User: The target is UPF0342 protein CACET_c18030, from Bacillota: MNVYDCAHQLARGLKESREYQEYKDLERKVKTTPQCKAMVDDFRKRQLQVQGQQMMKQQVDENTLKELQSLHHVLMQNPLVAEFMHAEFKLSQMMSDVYKILGEALDLDISGLE

The starting nanobody, numbered sequentially along the chain: EVQLVESGGGLVQAGGSLRLSCAASGFNGKIFVATWYRQAPGKEREWVAAINSGGGTNYADSVKGRFTISRDNSKNTVYLQMNSLKPEDTAVYYCNVLIKSFFGFLYNYWGQGTQVTVSS

Backbone model:
């Protein structure tokens, strides 16, 4: 079995995982619930702005961090959004574990793949 | 389960030093920004210092030159070295981290706090 056949098997395994299936189910529910979709989209947009600002600045901006912390608190009070974010984090952890396994097996530092 | 554990607080005389630690565990990912906050009884929580993933820092004016934030990425631990402590530094110190998920979302976590008491 060549490398690419193994990669397809890994993708099949990930797609069949509970973490992936829960994430995709909750993603669909958020996308079809306009209020929740707007909340997640606005949060993601602001997170990307914060990340971009930090890449352009050497120093951390206090007011931007306080805004993000406040928004995160509000988002987690919505049950559907909170479930979606939790599922996203679980799938994220699985993906990080896959990359850790690859890095350790190959004796390569691939943690820089952000 | 993500956990943040602060340690290093205590009672110290004015002019003394303390080093706070915040150890983060229970995740695979990167601390995007770590922040120390403090709260004295009856007062609002106050931002103290922050460090980003590239090592860039920022400090509140009241602690600049006396406090130093640092991080050890191999241990997912953040430190606050507090020198020349004053009675007004007395507070519960809280660690806050933004963890970047594999897909780029930022997740916010708070520690439970560690007491710092500076006697005159």
């Amino acid at each position: 079995m060549n490398v690419y056949d193994c990669a397809h098997q890994l993708a099949r395994g990930l797609k069949e995982s509970r973490e992936y299936q829960e994430y995709k189910d909750l993603e669909r529910k958020v996308k079809t619930t306009p209020q929740c979709k707007a909340m997640v989209d606005d949060f993601r947009k602001r997170q990307l702005q914060v990340q971009g600002q930090q890449m352009m600045k050497q120093q951390v901006d206090e007011n931007t961090l306080k805004e993000l912390q406040s928004l995160h608190h509000v988002l987690m009070q919505n049950p559907l959004v909170a479930e979606f974010m939790h599922a996203e984090f679980k799938l994220s952890q699985m993906m990080s574990d896959v990359y850790k396994i690859l890095g350790e097996a190959l004796d390569l530092d691939i943690s820089g793949l952000e | 389960e993500v956990q943040l554990v602060e340690s290093g607080g205590g009672l110290v005389q004015a002019g003394g030093s303390l080093r706070l630690s915040c150890a983060a565990s229970g995740f695979n990912g990167k601390i995007f920004v770590a922040t120390w906050y403090r709260q004295a009884p009856g007062k609002e929580r106050e931002w103290v210092a922050a460090i980003n993933s590239g090592g860039g820092t920022n400090y509140a004016d009241s602690v600049k030159g006396r406090f130093t934030i640092s991080r050890d990425n191999s241990k997912n631990t953040v430190y606050l070295q507090m020198n020349s402590l004053k009675p007004e530094d007395t507070a519960v110190y809280y660690c806050n981290v933004l963890i970047k998920s594999f897909f780029g979302f930022l997740y916010n976590y708070w520690g439970q706090g560690t007491q710092v008491t500076v006697s005159s």

Expert: The structures and outcomes here come from a structural model, so they are plausible predictions that no measurement has verified.

User: What does F103N do in the nanobody's CDR3?

Expert: It is predicted to be tolerated, with no net change. Phe103 packs against the target's Glu88, Leu91, Ser92 and Met95, and its backbone hydrogen-bonds to Arg44. The smaller Asn reaches only Ser92. New contacts elsewhere, including a hydrogen bond from the binder's Lys100 to the target's Gln51, may compensate. The starting sequence remains the working design.

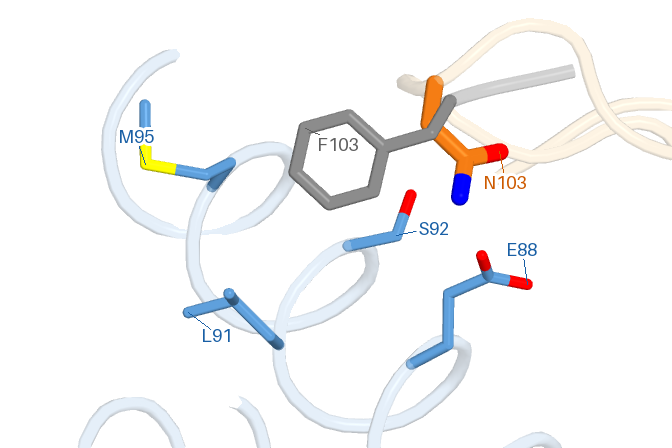
F103N beside the target's Glu88, Leu91, Ser92 and Met95, with the old side chain gray, the new one orange and target residues blue. Dashes in these pictures mark polar contacts in a single prediction; a bond that most other predictions lack is treated as absent in the text.

User: And N52S, in CDR2?

Expert: Predicted binding is unchanged, so Asn52 stays. Ser gives up a hydrogen bond to the backbone of the target's Gln58 and rests against Gln54 instead, apparently an even trade.

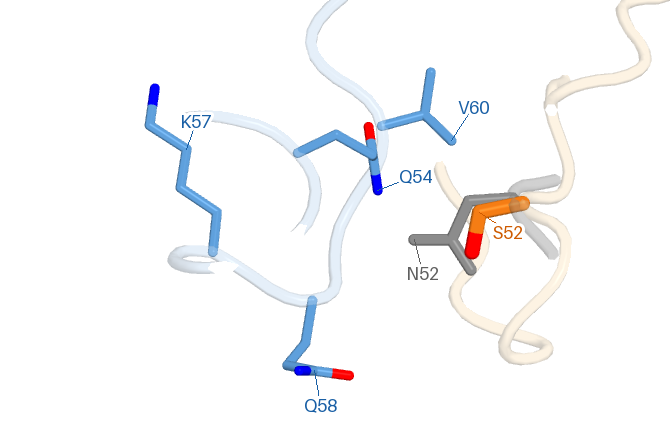
N52S with the target's Gln54, Lys57, Gln58 and Val60.

User: How does L98D fare in CDR3?

Expert: The mutant performs about equally in silico and is not adopted. Leu98 lies against the target's Leu68, whereas Asp makes no lasting contact. This suggests that the leucine pairing contributes little.

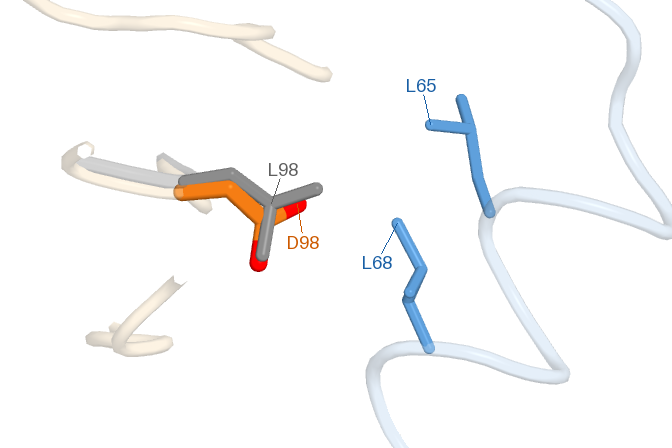
L98D near the target's Leu65 and Leu68.

User: What about F102I, in the same loop?

Expert: That is a predicted loss, so Phe102 stays. Ile touches the same target residues, Ser92, Met95 and Tyr99, but backbone hydrogen bonds from the binder's Asn28 to Ser96 and Gly104 to Arg44 disappear. A flat aromatic ring may fit this patch better than a branched side chain.

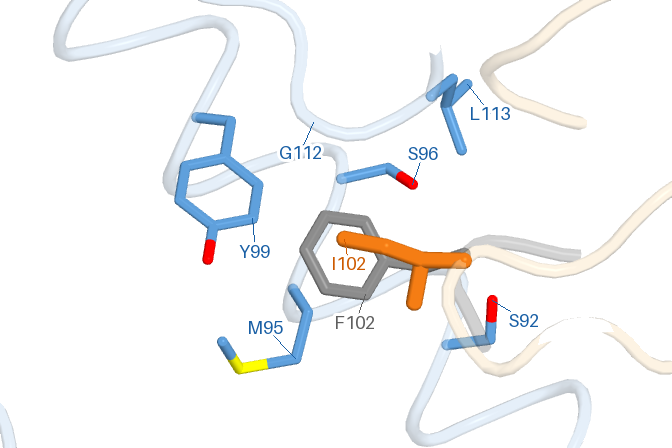
F102I among the target's Ser92, Met95, Ser96 and Tyr99.

User: What happens with Y107D, also in CDR3?

Expert: The substitution is predicted to be damaging and is dropped. Tyr107 packs on the target's Met85, Glu88 and Phe89, and hydrogen-bonds to Glu88 and the Met85 backbone. Asp retains only the Phe89 contact and puts a negative charge beside Glu88, probably adding repulsion to the lost packing.

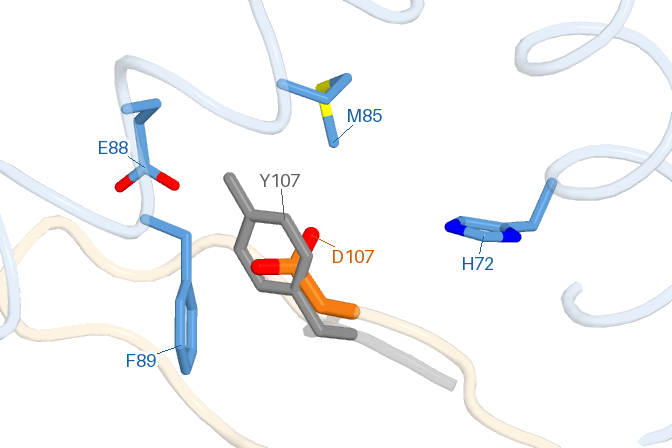
Y107D with the target's His72, Met85, Glu88 and Phe89.

User: And G104D, in the middle of that loop?

Expert: No gain or loss is predicted, and Gly104 remains. Its backbone hydrogen-bonds to the target's Arg44 and Gln51. Asp bonds to Arg44 and Gln47 through its backbone and to Gln51 through its side chain, so there seems to be room for a polar group.

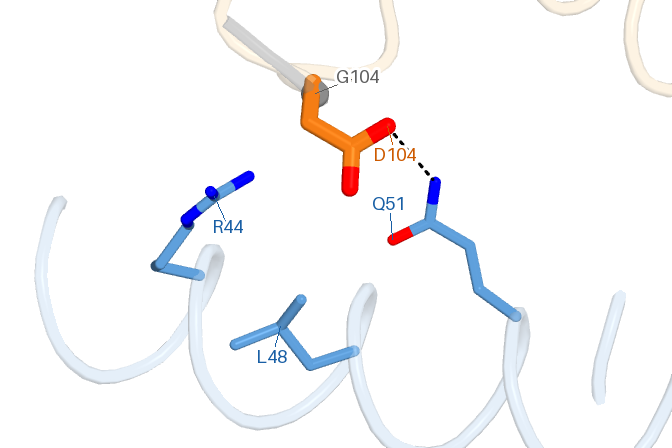
G104D near the target's Arg44, Leu48 and Gln51.

User: What does S101R do in CDR3?

Expert: The mutant underperforms in silico and is set aside. Arg replaces Ser101's hydrogen bond to the target's Glu88 with a salt bridge and packs on Phe89. However, the binder's Asn28 loses its backbone bonds to Gln93 and Ser96, and Phe102 loses its bond to Ser92. The bulky side chain may be unseating both loops.

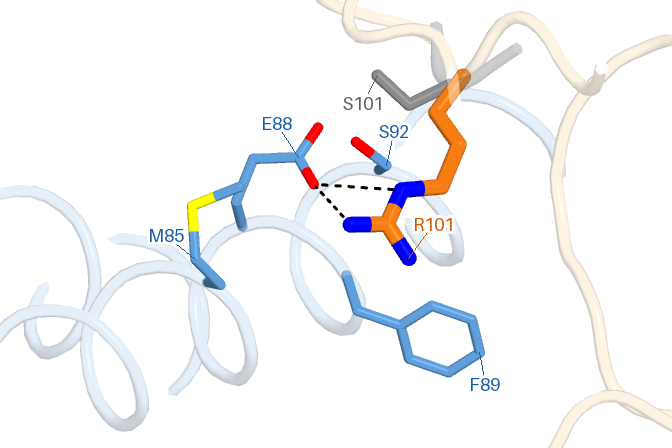
S101R beside the target's Met85, Glu88, Phe89 and Ser92.

User: How about F102N?

Expert: It is expected to be a weaker binder, so Phe102 is retained. Asn adds hydrogen bonds to the target's Ser92 and Ser96 but leaves Met95 and Tyr99. Together with the Ile mutant, this suggests that the site favors an aromatic ring, which polar contacts do not replace.

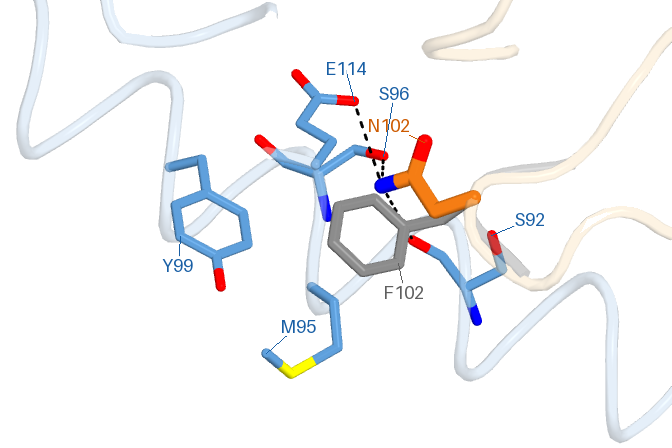
F102N with the target's Ser92, Met95, Ser96, Tyr99 and Glu114.

User: What about L106Y, further along CDR3?

Expert: Predicted binding is weaker, and Leu106 stays. Leu nestles against the target's Gln47, Gln51 and Leu68, with a backbone hydrogen bond to Gln47. Tyr keeps only the Gln47 packing, and the binder's Gly104 loses its bond to Gln51. The ring is probably too large for this spot.

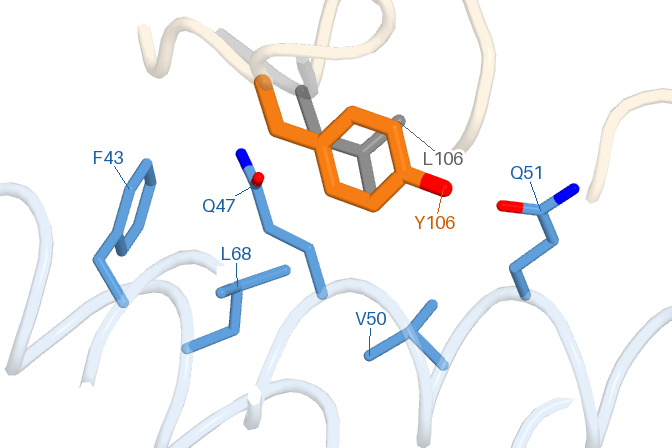
L106Y among the target's Phe43, Gln47, Val50, Gln51 and Leu68.

User: Back in CDR2, what does N52T do?

Expert: It brings a predicted gain and joins the working design. Thr preserves the hydrogen bond to the target's Gln58 backbone, which Ser lost, and adds packing on Gln54 and Gln59. The binder's Thr57 and Gly104 also gain backbone bonds to Gln59 and Gln47, respectively. Having both a hydroxyl and a methyl group probably lets Thr bond and pack at once.

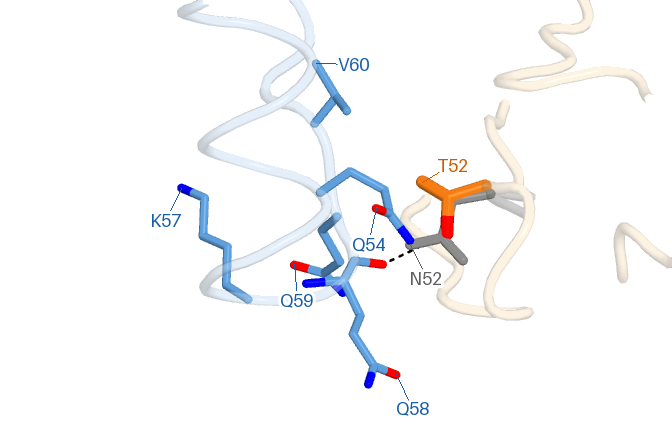
N52T with the target's Gln54, Lys57, Gln58, Gln59 and Val60.

User: With Thr52 in place, how does G104E fare?

Expert: It is predicted to be neutral and is not carried forward. Glu keeps the backbone bonds to the target's Arg44 and Gln47 but loses the one to Gln51. Its charge finds no steady partner.

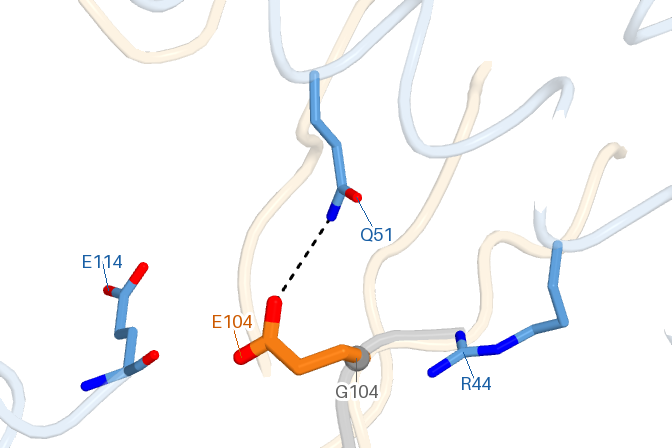
G104E near the target's Arg44, Gln51 and Glu114.

User: And N28M, in CDR1?

Expert: This mutant underperforms the working design in silico, so Asn28 remains. Met packs on the target's Ser96 and Lys100 but cannot reproduce Asn's hydrogen bond to Asp97. The binder's Ser101 also loses a bond to Ser92. A polar side chain appears to suit this position better.

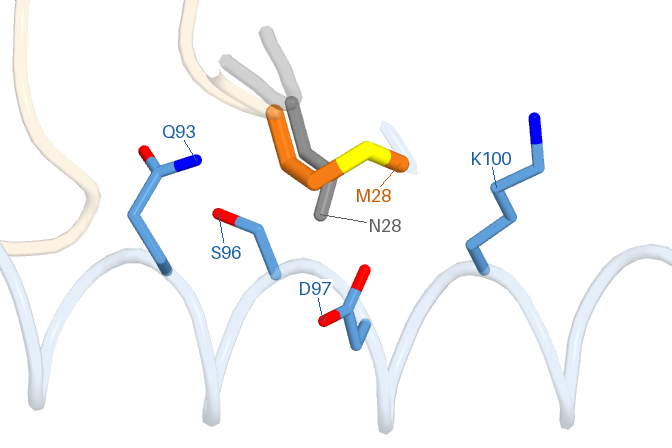
N28M beside the target's Gln93, Ser96, Asp97 and Lys100.

User: What happens with L98F?

Expert: Predicted binding is stronger, and the working design now carries Phe98 alongside Thr52. The ring keeps the contact with the target's Leu68 and extends to Gln69, while the binder's Phe32 gains packing on Val50. Since swapping Leu for Asp made little difference, Leu may have underfilled a space that Phe occupies more fully.

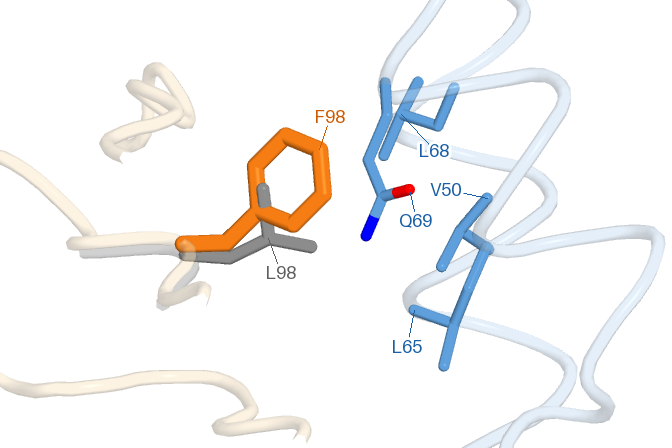
L98F among the target's Val50, Leu65, Leu68 and Gln69.

User: How about N108D, near the end of CDR3?

Expert: A loss is predicted, so Asn108 stays. In the working design, it packs on the target's His72 and hydrogen-bonds to it through the backbone. Asp keeps the packing without that bond, and the binder's Ser101 loses its bond to Ser92. The effect may therefore spread along the loop.

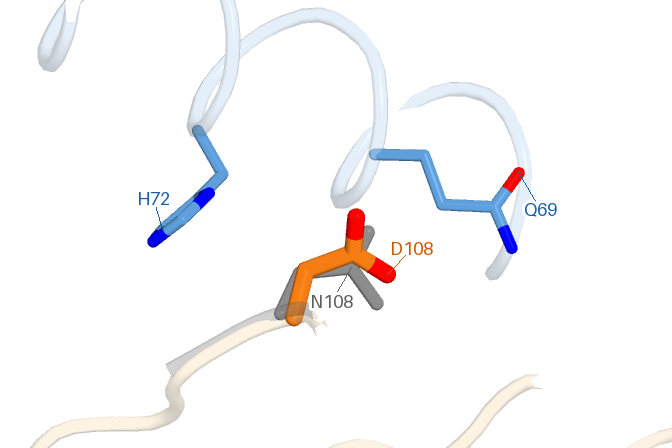
N108D with the target's Gln69 and His72.

User: What does S53A do in CDR2?

Expert: It is predicted to be tolerated without benefit, and Ser53 is kept. Ser only grazes the target's Gln54 and Ala has no consistent contact, so there is probably little to lose.

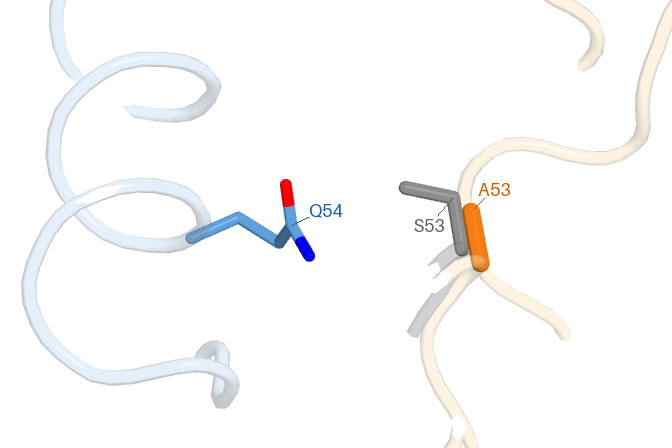
S53A near the target's Gln54.

User: And G104Q?

Expert: The mutant matches the working design in silico and is not adopted. Gly104 now bonds through its backbone only to the target's Gln47, and Gln restores the bond to Arg44. As with Asp and Glu, the backbone seems to matter more than the side chain.

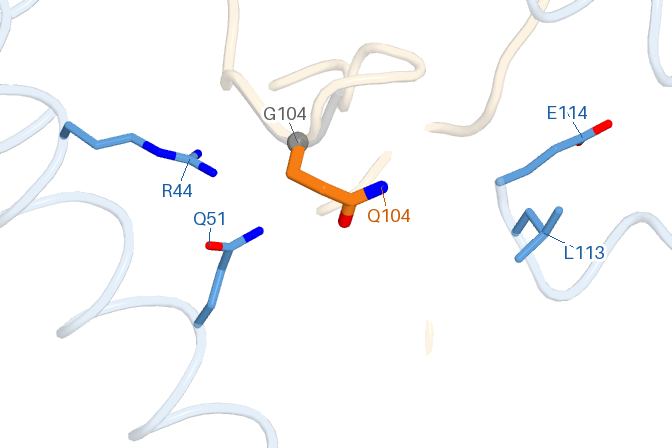
G104Q with the target's Arg44, Gln51, Leu113 and Glu114.

User: What about V33I, in CDR1?

Expert: Predicted binding is about the same, so Val33 remains. Ile keeps the contact with the target's Leu65 and also reaches Val60, but the binder's Phe32 loses its packing on Val50. These changes may cancel out.

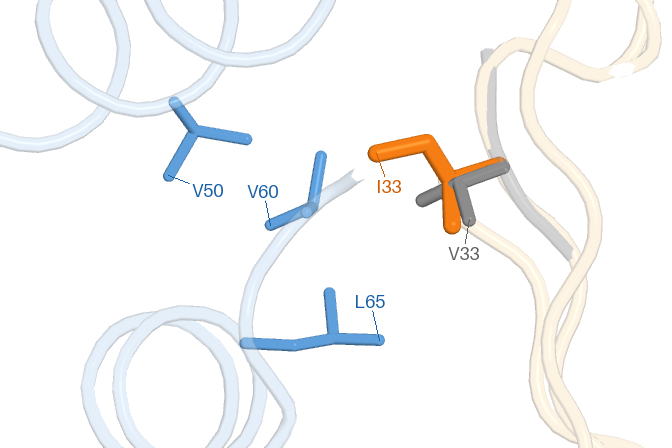
V33I beside the target's Val50, Val60 and Leu65.

User: How does N108S fare?

Expert: It is predicted to be damaging and is discarded. Ser retains both the packing and the backbone bond with the target's His72, so the local contacts do not explain the result. As with Asp, the binder's Ser101 loses its bond to Ser92, hinting that Asn108 helps position CDR3.

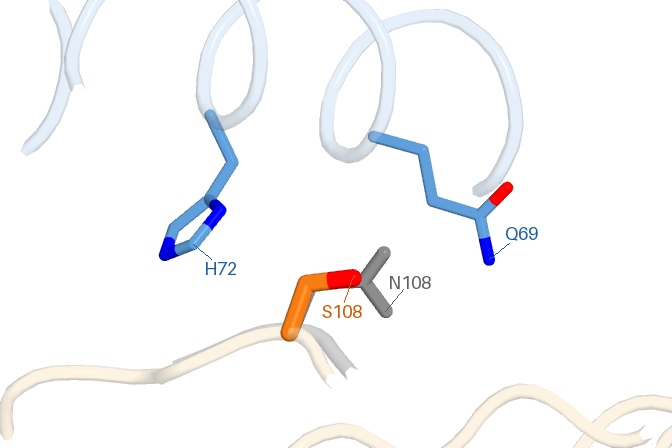
N108S near the target's Gln69 and His72.

User: Which design is best overall?

Expert: The one carrying N52T and L98F, which is expected to be a stronger binder than the start and has a confidently modelled interface: EVQLVESGGGLVQAGGSLRLSCAASGFNGKIFVATWYRQAPGKEREWVAAITSGGGTNYADSVKGRFTISRDNSKNTVYLQMNSLKPEDTAVYYCNVFIKSFFGFLYNYWGQGTQVTVSS

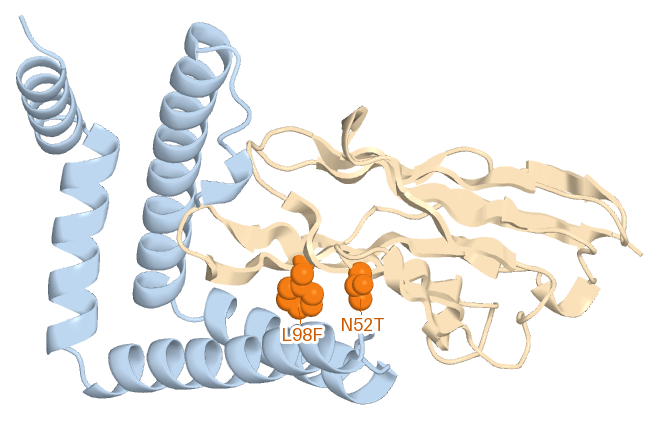
The whole final complex, with the target pale blue, the binder pale orange and the side chains that differ from the start as orange spheres.

User: What does this target want from a binder?

Expert: The predictions favor a largely aromatic CDR3 lying against its helices. The binder's Phe102 covers Met95 and Tyr99, Tyr107 packs and hydrogen-bonds around Met85, Glu88 and Phe89, and Phe98 meets Leu68 and Gln69. Near the target's Gln47 and Gln51, Leu106 is preferred to the larger Tyr.

Among the binder's polar positions, the model favors Thr52 by the target's Gln58 loop, Asn28 opposite Asp97, a small Ser101 beside Glu88, and Asn108 at His72. Binder positions 33, 53, 103 and 104 accept the substitutions tried, without predicted benefit.

The predictions argue against removing the ring at binder position 102, placing an acid beside the target's Glu88, adding bulk at 101 or 106, and replacing Asn28 or Asn108. A new salt bridge or hydrogen bond is not enough for a predicted gain when it comes at the expense of existing contacts.